User: The target is a DUF2750 domain-containing protein: MTQSNTPNVPNDPSERFNLFFKAAATDKKIWLLIDEHGSVMLNTEDEECVPVWPSEEHALMWATGEWEGFTAEPISLAKWKSRWTHGLEDDELSLVVFPDQEGEGIVLYPDEFEMELTKREAKVKK

The starting binder is a nanobody: QVQLQESGGGLVQAGGSLRLSCAASGTILSSLTNGWYRQAPGKEREFVATITKGGHTDYADSVKGRFTISRDNAKNTVYLQMNSLKPEDTAVYYCAVTESFVSWNFYWGQGTQVTVSS

Predicted complex (target, then binder):
């Protein structure tokens, strides 16, 4: 039985998925890791993916080893819908939601990600 | 050898219009993310407008509704139509391209000065 060494990160990718979208919809932010050359990109199951995190803390906790020196960048939900969904679609990039330290997580196409985000936003507004 | 050449800048009265052009060589603009950025004296360079490979556009809030980015693939040229200009729009305007939306290794043009007088 293998346990994650990353504190406060659920082992179950479905649990990380739910925590991510709850946080993003509540805080109205999506967190990325960036440097002067752009966003972290991961290859998972033959897809190029941009990883996203629910908070600055979670993003920075992930930024170890070869990712040391990357910084956390928040993107508002409005900017995501107006620019990021389309930019990622046009570059044929996917998203990996709240990946573990091995880079594993649920992968969504940008339009699927936006649909889930909108759905979760509707739940929060009450 | 990517080269970007801006043109169309100049002096214009507030409320006026200008059309900036950026002609590219050594690359195909429709295979890249294209954008316009501007830098006023003493300020950081700031985003103005972007057009993706697929032709989707977005704008800074300060220019939304007044500026329009477009691309003519046959001429390998990207444009910025600037209407209802304000003195606050005074800046050097730069054309820029990058290989992907999430790559920020920009190739920059030389810039063209836009000056809006009251």
């Amino acid at each position: 039985m293998t346990q994650s060494n990353t504190p406060n990160v659920p082992n179950d990718p479905s649990e990380r998925f739910n925590l991510f979208f709850k946080a993003a919809a509540t805080d109205k932010k999506i967190w990325l890791l960036i440097d002067e050359h752009g966003s972290v990109m991961l290859n998972t199951e033959d897809e190029e993916c941009v990883p996203v995190w629910p908070s600055e803390e979670h993003a920075l906790m992930w930024a170890t080893g070869e990712w040391e020196g990357f910084t956390a960048e928040p993107i508002s939900l409005a900017k995501w819908k107006s620019r990021w969904t389309h930019g990622l679609e046009d570059d044929e990039l996917s998203l990996v939601v709240f990946p573990d330290q091995e880079g594993e997580g649920i992968v969504l196409y940008p339009d699927e990600f936006e649909m889930e985000l909108t759905k979760r936003e509707a739940k929060v507004k009450k | 050898q990517v080269q970007l050449q801006e043109s169309g800048g100049g002096l214009v009265q507030a409320g006026g219009s200008l059309r900036l052009s950026c002609a590219a060589s050594g690359t195909i603009l429709s295979s890249l993310t294209n954008g316009w950025y501007r830098q006023a004296p003493g300020k950081e360079r700031e985003f103005v407008a972007t057009i993706t490979k697929g032709g989707h556009t977005d704008y800074a809030d300060s220019v939304k509704g007044r500026f329009t980015i477009s691309r003519d693939n046959a001429k390998n040229t990207v444009y910025l139509q600037m209407n209802s200009l304000k003195p606050e729009d005074t800046a050097v305007y730069y054309c820029a391209v990058t290989e992907s939306f999430v790559s920020w290794n920009f190739y920059w043009g030389q810039g063209t000065q836009v000056t809006v007088s009251s």

Where do they meet?

Expert: The nanobody's CDR2, CDR3 and framework residue Phe47 meet a helical stretch of the target from Ser82 to Asp91, while CDR3 also reaches the target loop around His37. Numbering is sequential along each chain, not an antibody scheme. All structures and binding effects here are computational predictions, not measurements.

User: Binder Gly54 hydrogen-bonds through its backbone to target Asp90, and Asn105 to target His37. What is expected of G54L/N105L?

Expert: Binding is likely much impaired, and the model finds no reliable pose. Leucine cannot make Asn105's side-chain hydrogen bond, but either swap could be responsible.

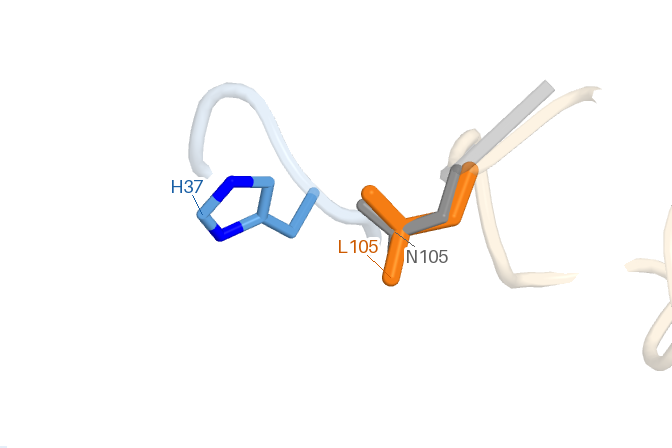
N105L beside target His37, with the old side chain gray, the new one orange and target residues blue. Only one of the repeated predictions is pictured each time, with dashes for its possible hydrogen bonds; only those that persist from model to model count as bonds in the text.

User: Binder Phe101 rests against target Arg83, Trp84 and Gly87, its backbone bonded to Asp91. What does F101S do?

Expert: It probably strengthens engagement, and becomes the current lead. Ser101 keeps the backbone bond and adds hydrogen bonds to Asp91 and the Gly87 backbone. These may offset the lost ring packing and a lost salt bridge from binder Asp58 to target Arg83.

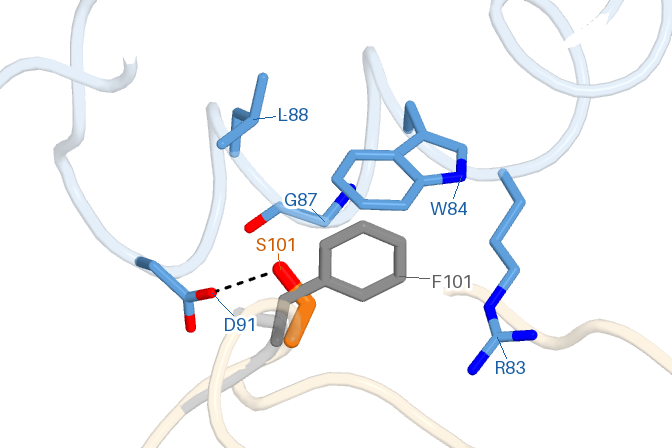
F101S among target Arg83, Trp84, Gly87 and Asp91.

User: Binder Lys53 forms a salt bridge with target Asp91, and Ser103 grazes target His37 and Gly38. Does K53Y/S103Q bind more strongly?

Expert: No, it is predicted to bind far more weakly, with no dependable pose. Losing a positive charge beside an aspartate may hurt, though the larger Gln103 could contribute.

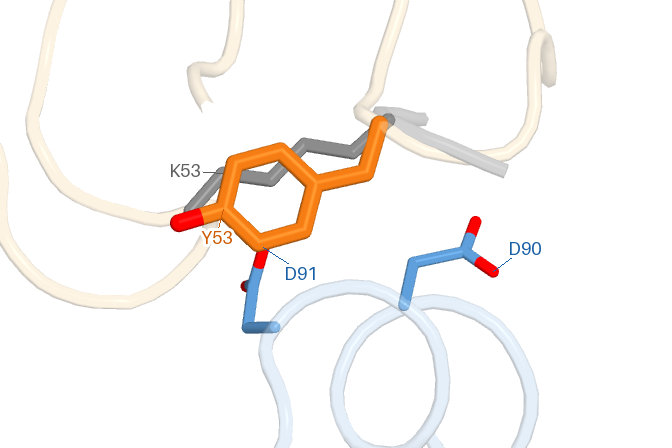
K53Y near target Asp90 and Asp91.

User: Binder Thr52 touches and hydrogen-bonds to target Asp90. Would T52R improve on the current lead?

Expert: No, it is a large predicted setback, leaving the placement uncertain. Arginine complements Asp90's charge but may be too long for this spot.

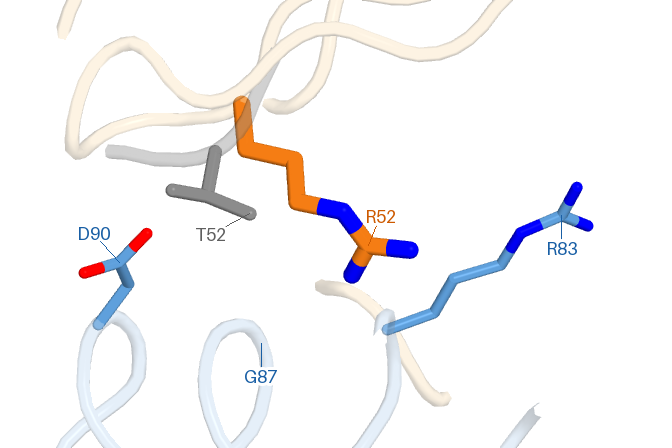
T52R near target Arg83, Gly87 and Asp90.

User: Binder Val102 touches target Trp84, and Trp104 covers target Ile34 and Glu36 to Gly38. Their backbones pair with Ser39 and His37, respectively. Any benefit from V102N/W104H?

Expert: None. It is a severe predicted liability, with no convincing complex. Both swaps add polarity, perhaps loosening the packing that supports those backbone bonds.

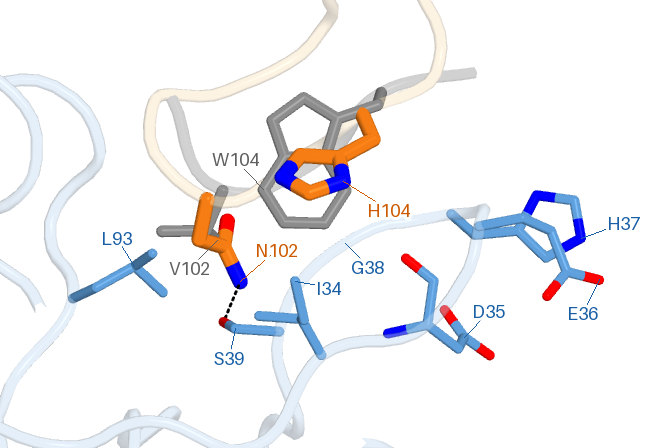
V102N/W104H along the target stretch from Ile34 to Ser39, with Leu93.

User: Binder Thr52 and the Gly54 backbone both hydrogen-bond to target Asp90. How does T52L/G54K affect binding?

Expert: Positively, most likely, making this mutant the current lead. Leu52 trades its hydrogen bond for packing against target His86 as well as Asp90. Lys54 keeps the backbone bond and forms a salt bridge with target Glu92. Elsewhere, binder Lys53 gains a backbone bond to Asp90, His56 loses its bond there, and Asp58 regains its salt bridge. Nonpolar packing and charge pairing could both help.

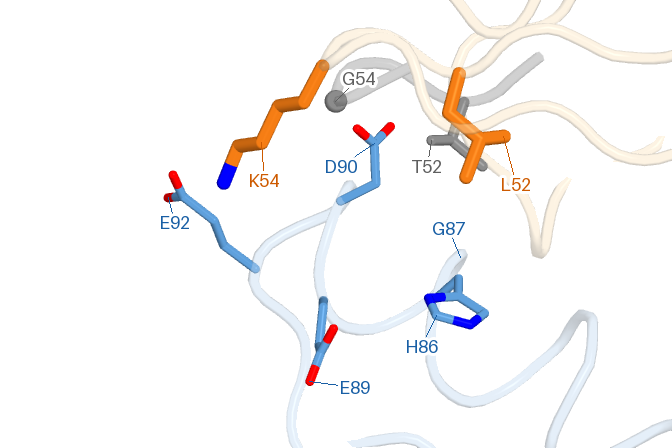
T52L/G54K beside target His86, Asp90 and Glu92.

User: Binder Lys54 engages target Asp90 and Glu92, His56 leans on His86, and Asp58 pairs with Arg83. What is expected of K54R/H56Y/D58Q?

Expert: Binding is likely far poorer than the current lead's, and no trustworthy pose emerges. Glutamine removes the charge facing Arg83, one possible cause among three swaps.

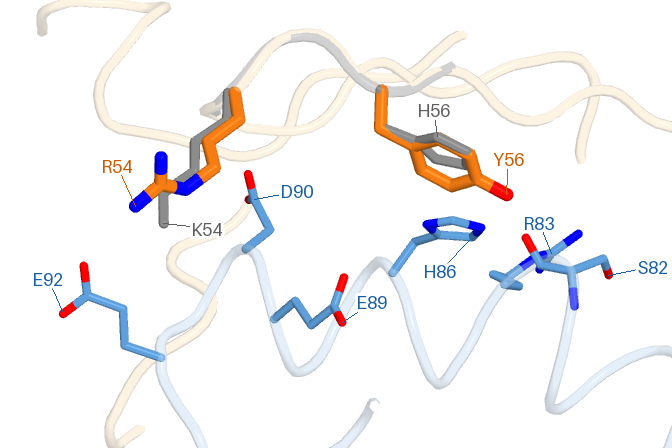
K54R/H56Y laid onto the earlier design's pose, near target His86, Asp90 and Glu92.

User: Binder Lys53 contacts target Asp90 and forms a salt bridge with Asp91. What follows from K53N alone?

Expert: Probably much weaker engagement, with the docking unresolved. Asparagine is short and neutral, so this acidic patch seems to favor lysine's reach or charge, consistent with the Tyr53 mutant.

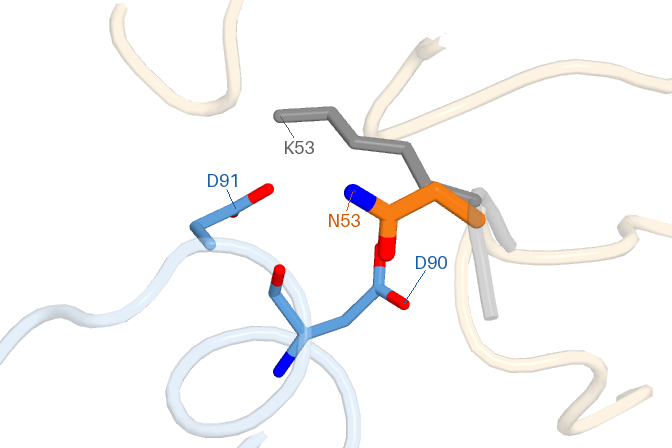
K53N laid onto the earlier design's pose, near target Asp90 and Asp91.

User: Binder Ser101 hydrogen-bonds to target Gly87 and Asp91. Does the reversion S101F bind more strongly?

Expert: Yes, it is predicted to, and becomes the current lead. The ring again lies against Arg83, Trp84 and Gly87. Binder His56 gains a bond to the target Ser82 backbone and Val102 a backbone bond to Asp91, while Val102 and Trp104 shed some other contacts. The opposite swap also helps earlier, so the preference may depend on the altered CDR2, though the contacts do not show how.

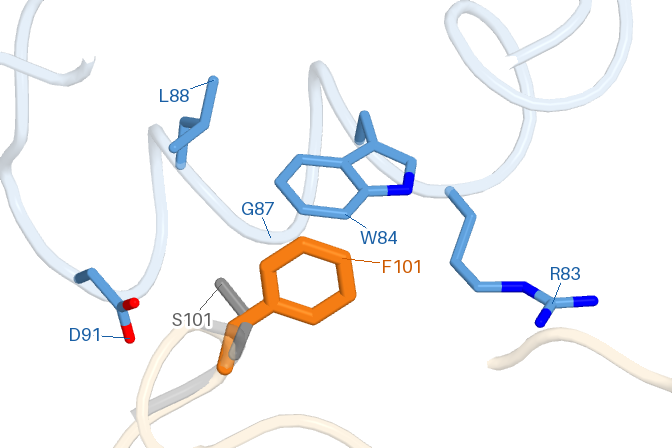
S101F among target Arg83, Trp84, Gly87 and Asp91.

User: Binder Ser100 only brushes target Asp91. Would S100N be an improvement?

Expert: No, it is a lateral change in the predictions, so the current lead stays. Asn100 settles against Asp91, but that contact alone apparently adds little.

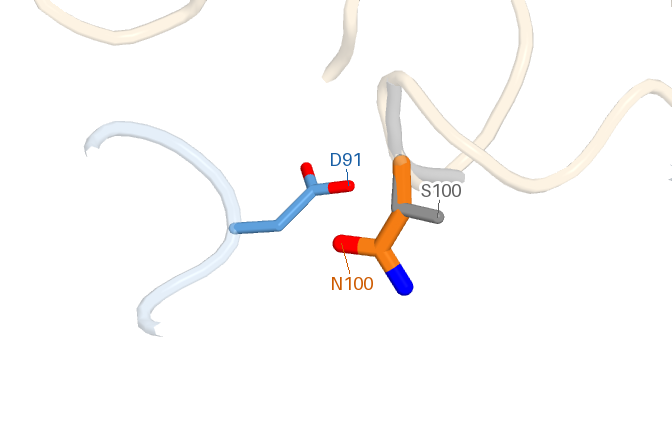
S100N beside target Asp91.

User: Binder Leu52 sits against target His86 and Asp90, and Trp104 against Ile34, His37, Gly38 and Trp84. Any benefit from L52Y/W104I?

Expert: None. The predicted harm is large, and the model cannot place the binder with confidence. Tyrosine may crowd position 52, or isoleucine's branching near the backbone may disturb the pairing with His37.

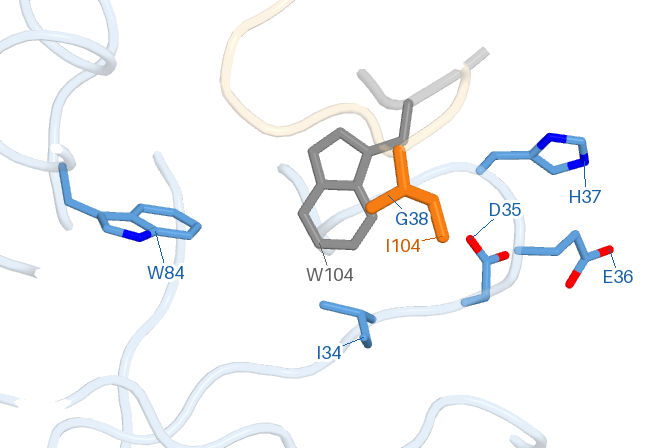
W104I near target Ile34, His37, Gly38 and Trp84.

User: Binder Ile28, in CDR1, has no lasting target contact, Ser100 skims Asp91, and Trp104 lies along the His37 loop. What is the impact of I28T/S100V/W104L?

Expert: Most likely positive, and this mutant becomes the current lead. Thr28 makes no steady contact either, and Val100 nestles against Asp91. Leu104 keeps the backbone bond to His37 and touches His37 and Gly38, so a large ring seems dispensable. Binder Lys53 loses its salt bridge, suggesting that charge pairing is not its whole role. No single swap can take the credit.

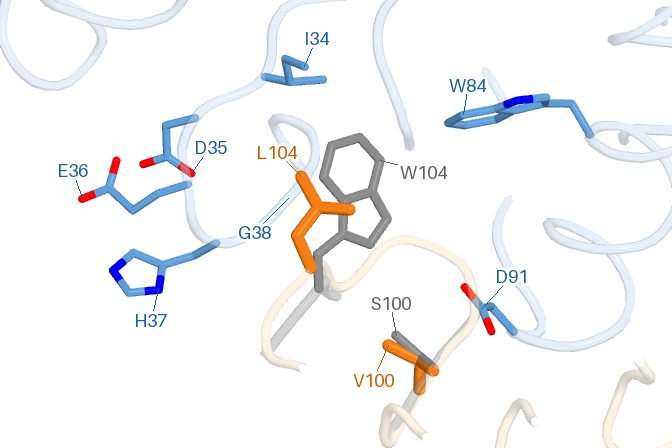
S100V/W104L near target Asp91, His37, Gly38 and Trp84.

User: Binder Asp58 bonds to target Ser82 and Arg83, Ser103 grazes the His37 loop, and Leu104 pairs with it. What is expected of D58E/S103P/L104M?

Expert: Binding is likely to fall sharply, and no credible pose is found. Proline may distort the backbone between two residues bonded to the target loop, or glutamate may overreach Ser82 and Arg83.

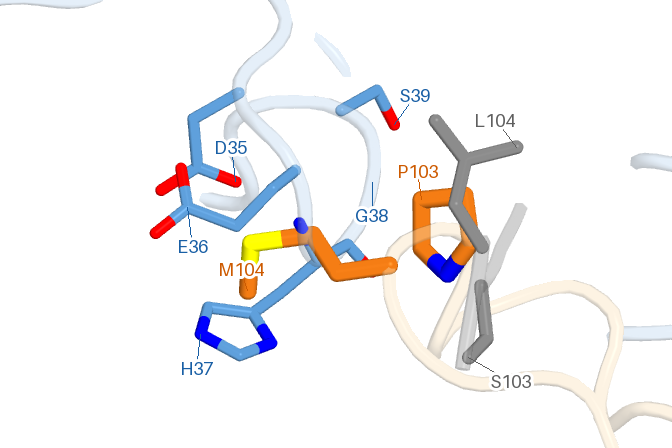
S103P/L104M laid onto the earlier design's pose, along target Asp35 to Ser39.

User: With those same binder residues and contacts, what does D58T/S103V/L104W do?

Expert: Engagement is probably far weaker, again without a settled pose. Earlier leads accommodate Trp104, so suspicion falls more on the lost charge at 58 or the branched Val103.

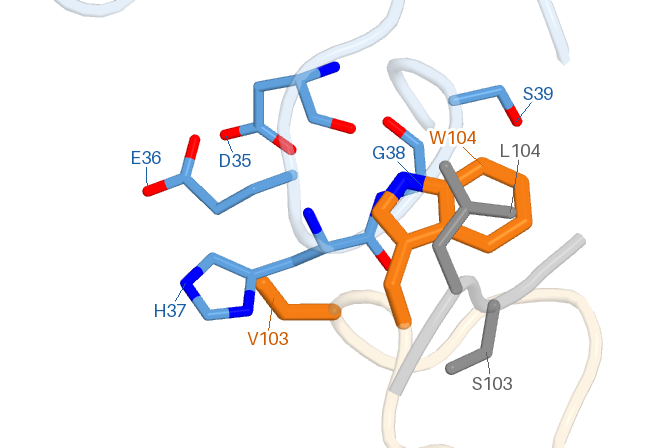
S103V/L104W laid onto the earlier design's pose, along target Asp35 to Ser39.

User: Binder Leu52 touches target His86 and Asp90, Lys54's backbone bonds to Asp90, and Leu104 lies against His37 and Gly38. Does L52T/K54G/L104F bind more strongly?

Expert: No, it is predicted to bind much more weakly, with no firm placement. Undoing the helpful CDR2 pair may cost something, but the starting design docks with Thr52 and Gly54, so Phe104 or the combination may matter.

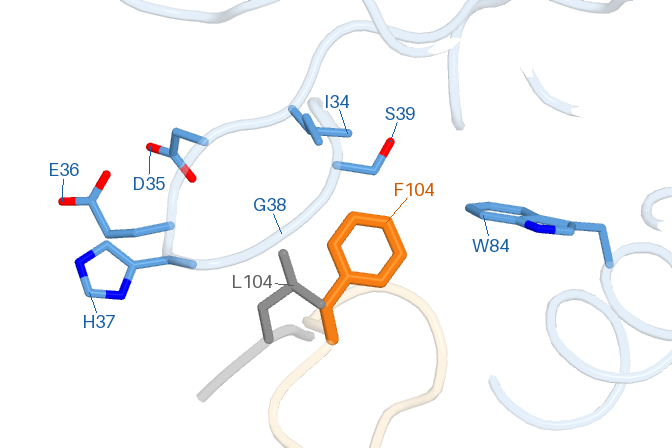
L104F near target Ile34 to Ser39 and Trp84.

User: Which design comes out best overall?

Expert: The one carrying I28T/T52L/G54K/S100V/W104L, which has a confidently modelled interface and is predicted to bind far better than the start: QVQLQESGGGLVQAGGSLRLSCAASGTTLSSLTNGWYRQAPGKEREFVATILKKGHTDYADSVKGRFTISRDNAKNTVYLQMNSLKPEDTAVYYCAVTEVFVSLNFYWGQGTQVTVSS

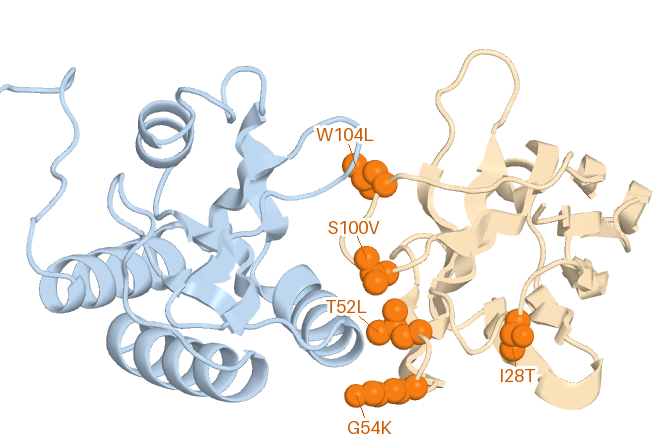
The final complex, with the target pale blue, the binder pale orange and side chains that differ from the start as orange spheres.

User: What does this target want from a binder?

Expert: Along the target's helical stretch, the predictions favor a moderately sized nonpolar Leu52 against His86 and Asp90, with Lys53 and Lys54 offering backbone bonds to Asp90. His56 and Asp58 hold Ser82, and Asp58 pairs its charge with Arg83. With that CDR2, aromatic Phe101 is preferred against Arg83, Trp84 and Gly87, and Val100 fits beside Asp91.

At the target loop, they favor nonpolar Val102 and Leu104 pairing backbones with Ser39 and His37, a small Ser103 between them, and polar Asn105 bonding to His37.

The clearest things to avoid are arginine at 52 and asparagine at 53, each strongly disfavored on its own. Replacing Asp58, Ser103 or Asn105, or making 102 and 104 polar, also looks risky, though that evidence comes only from combined swaps.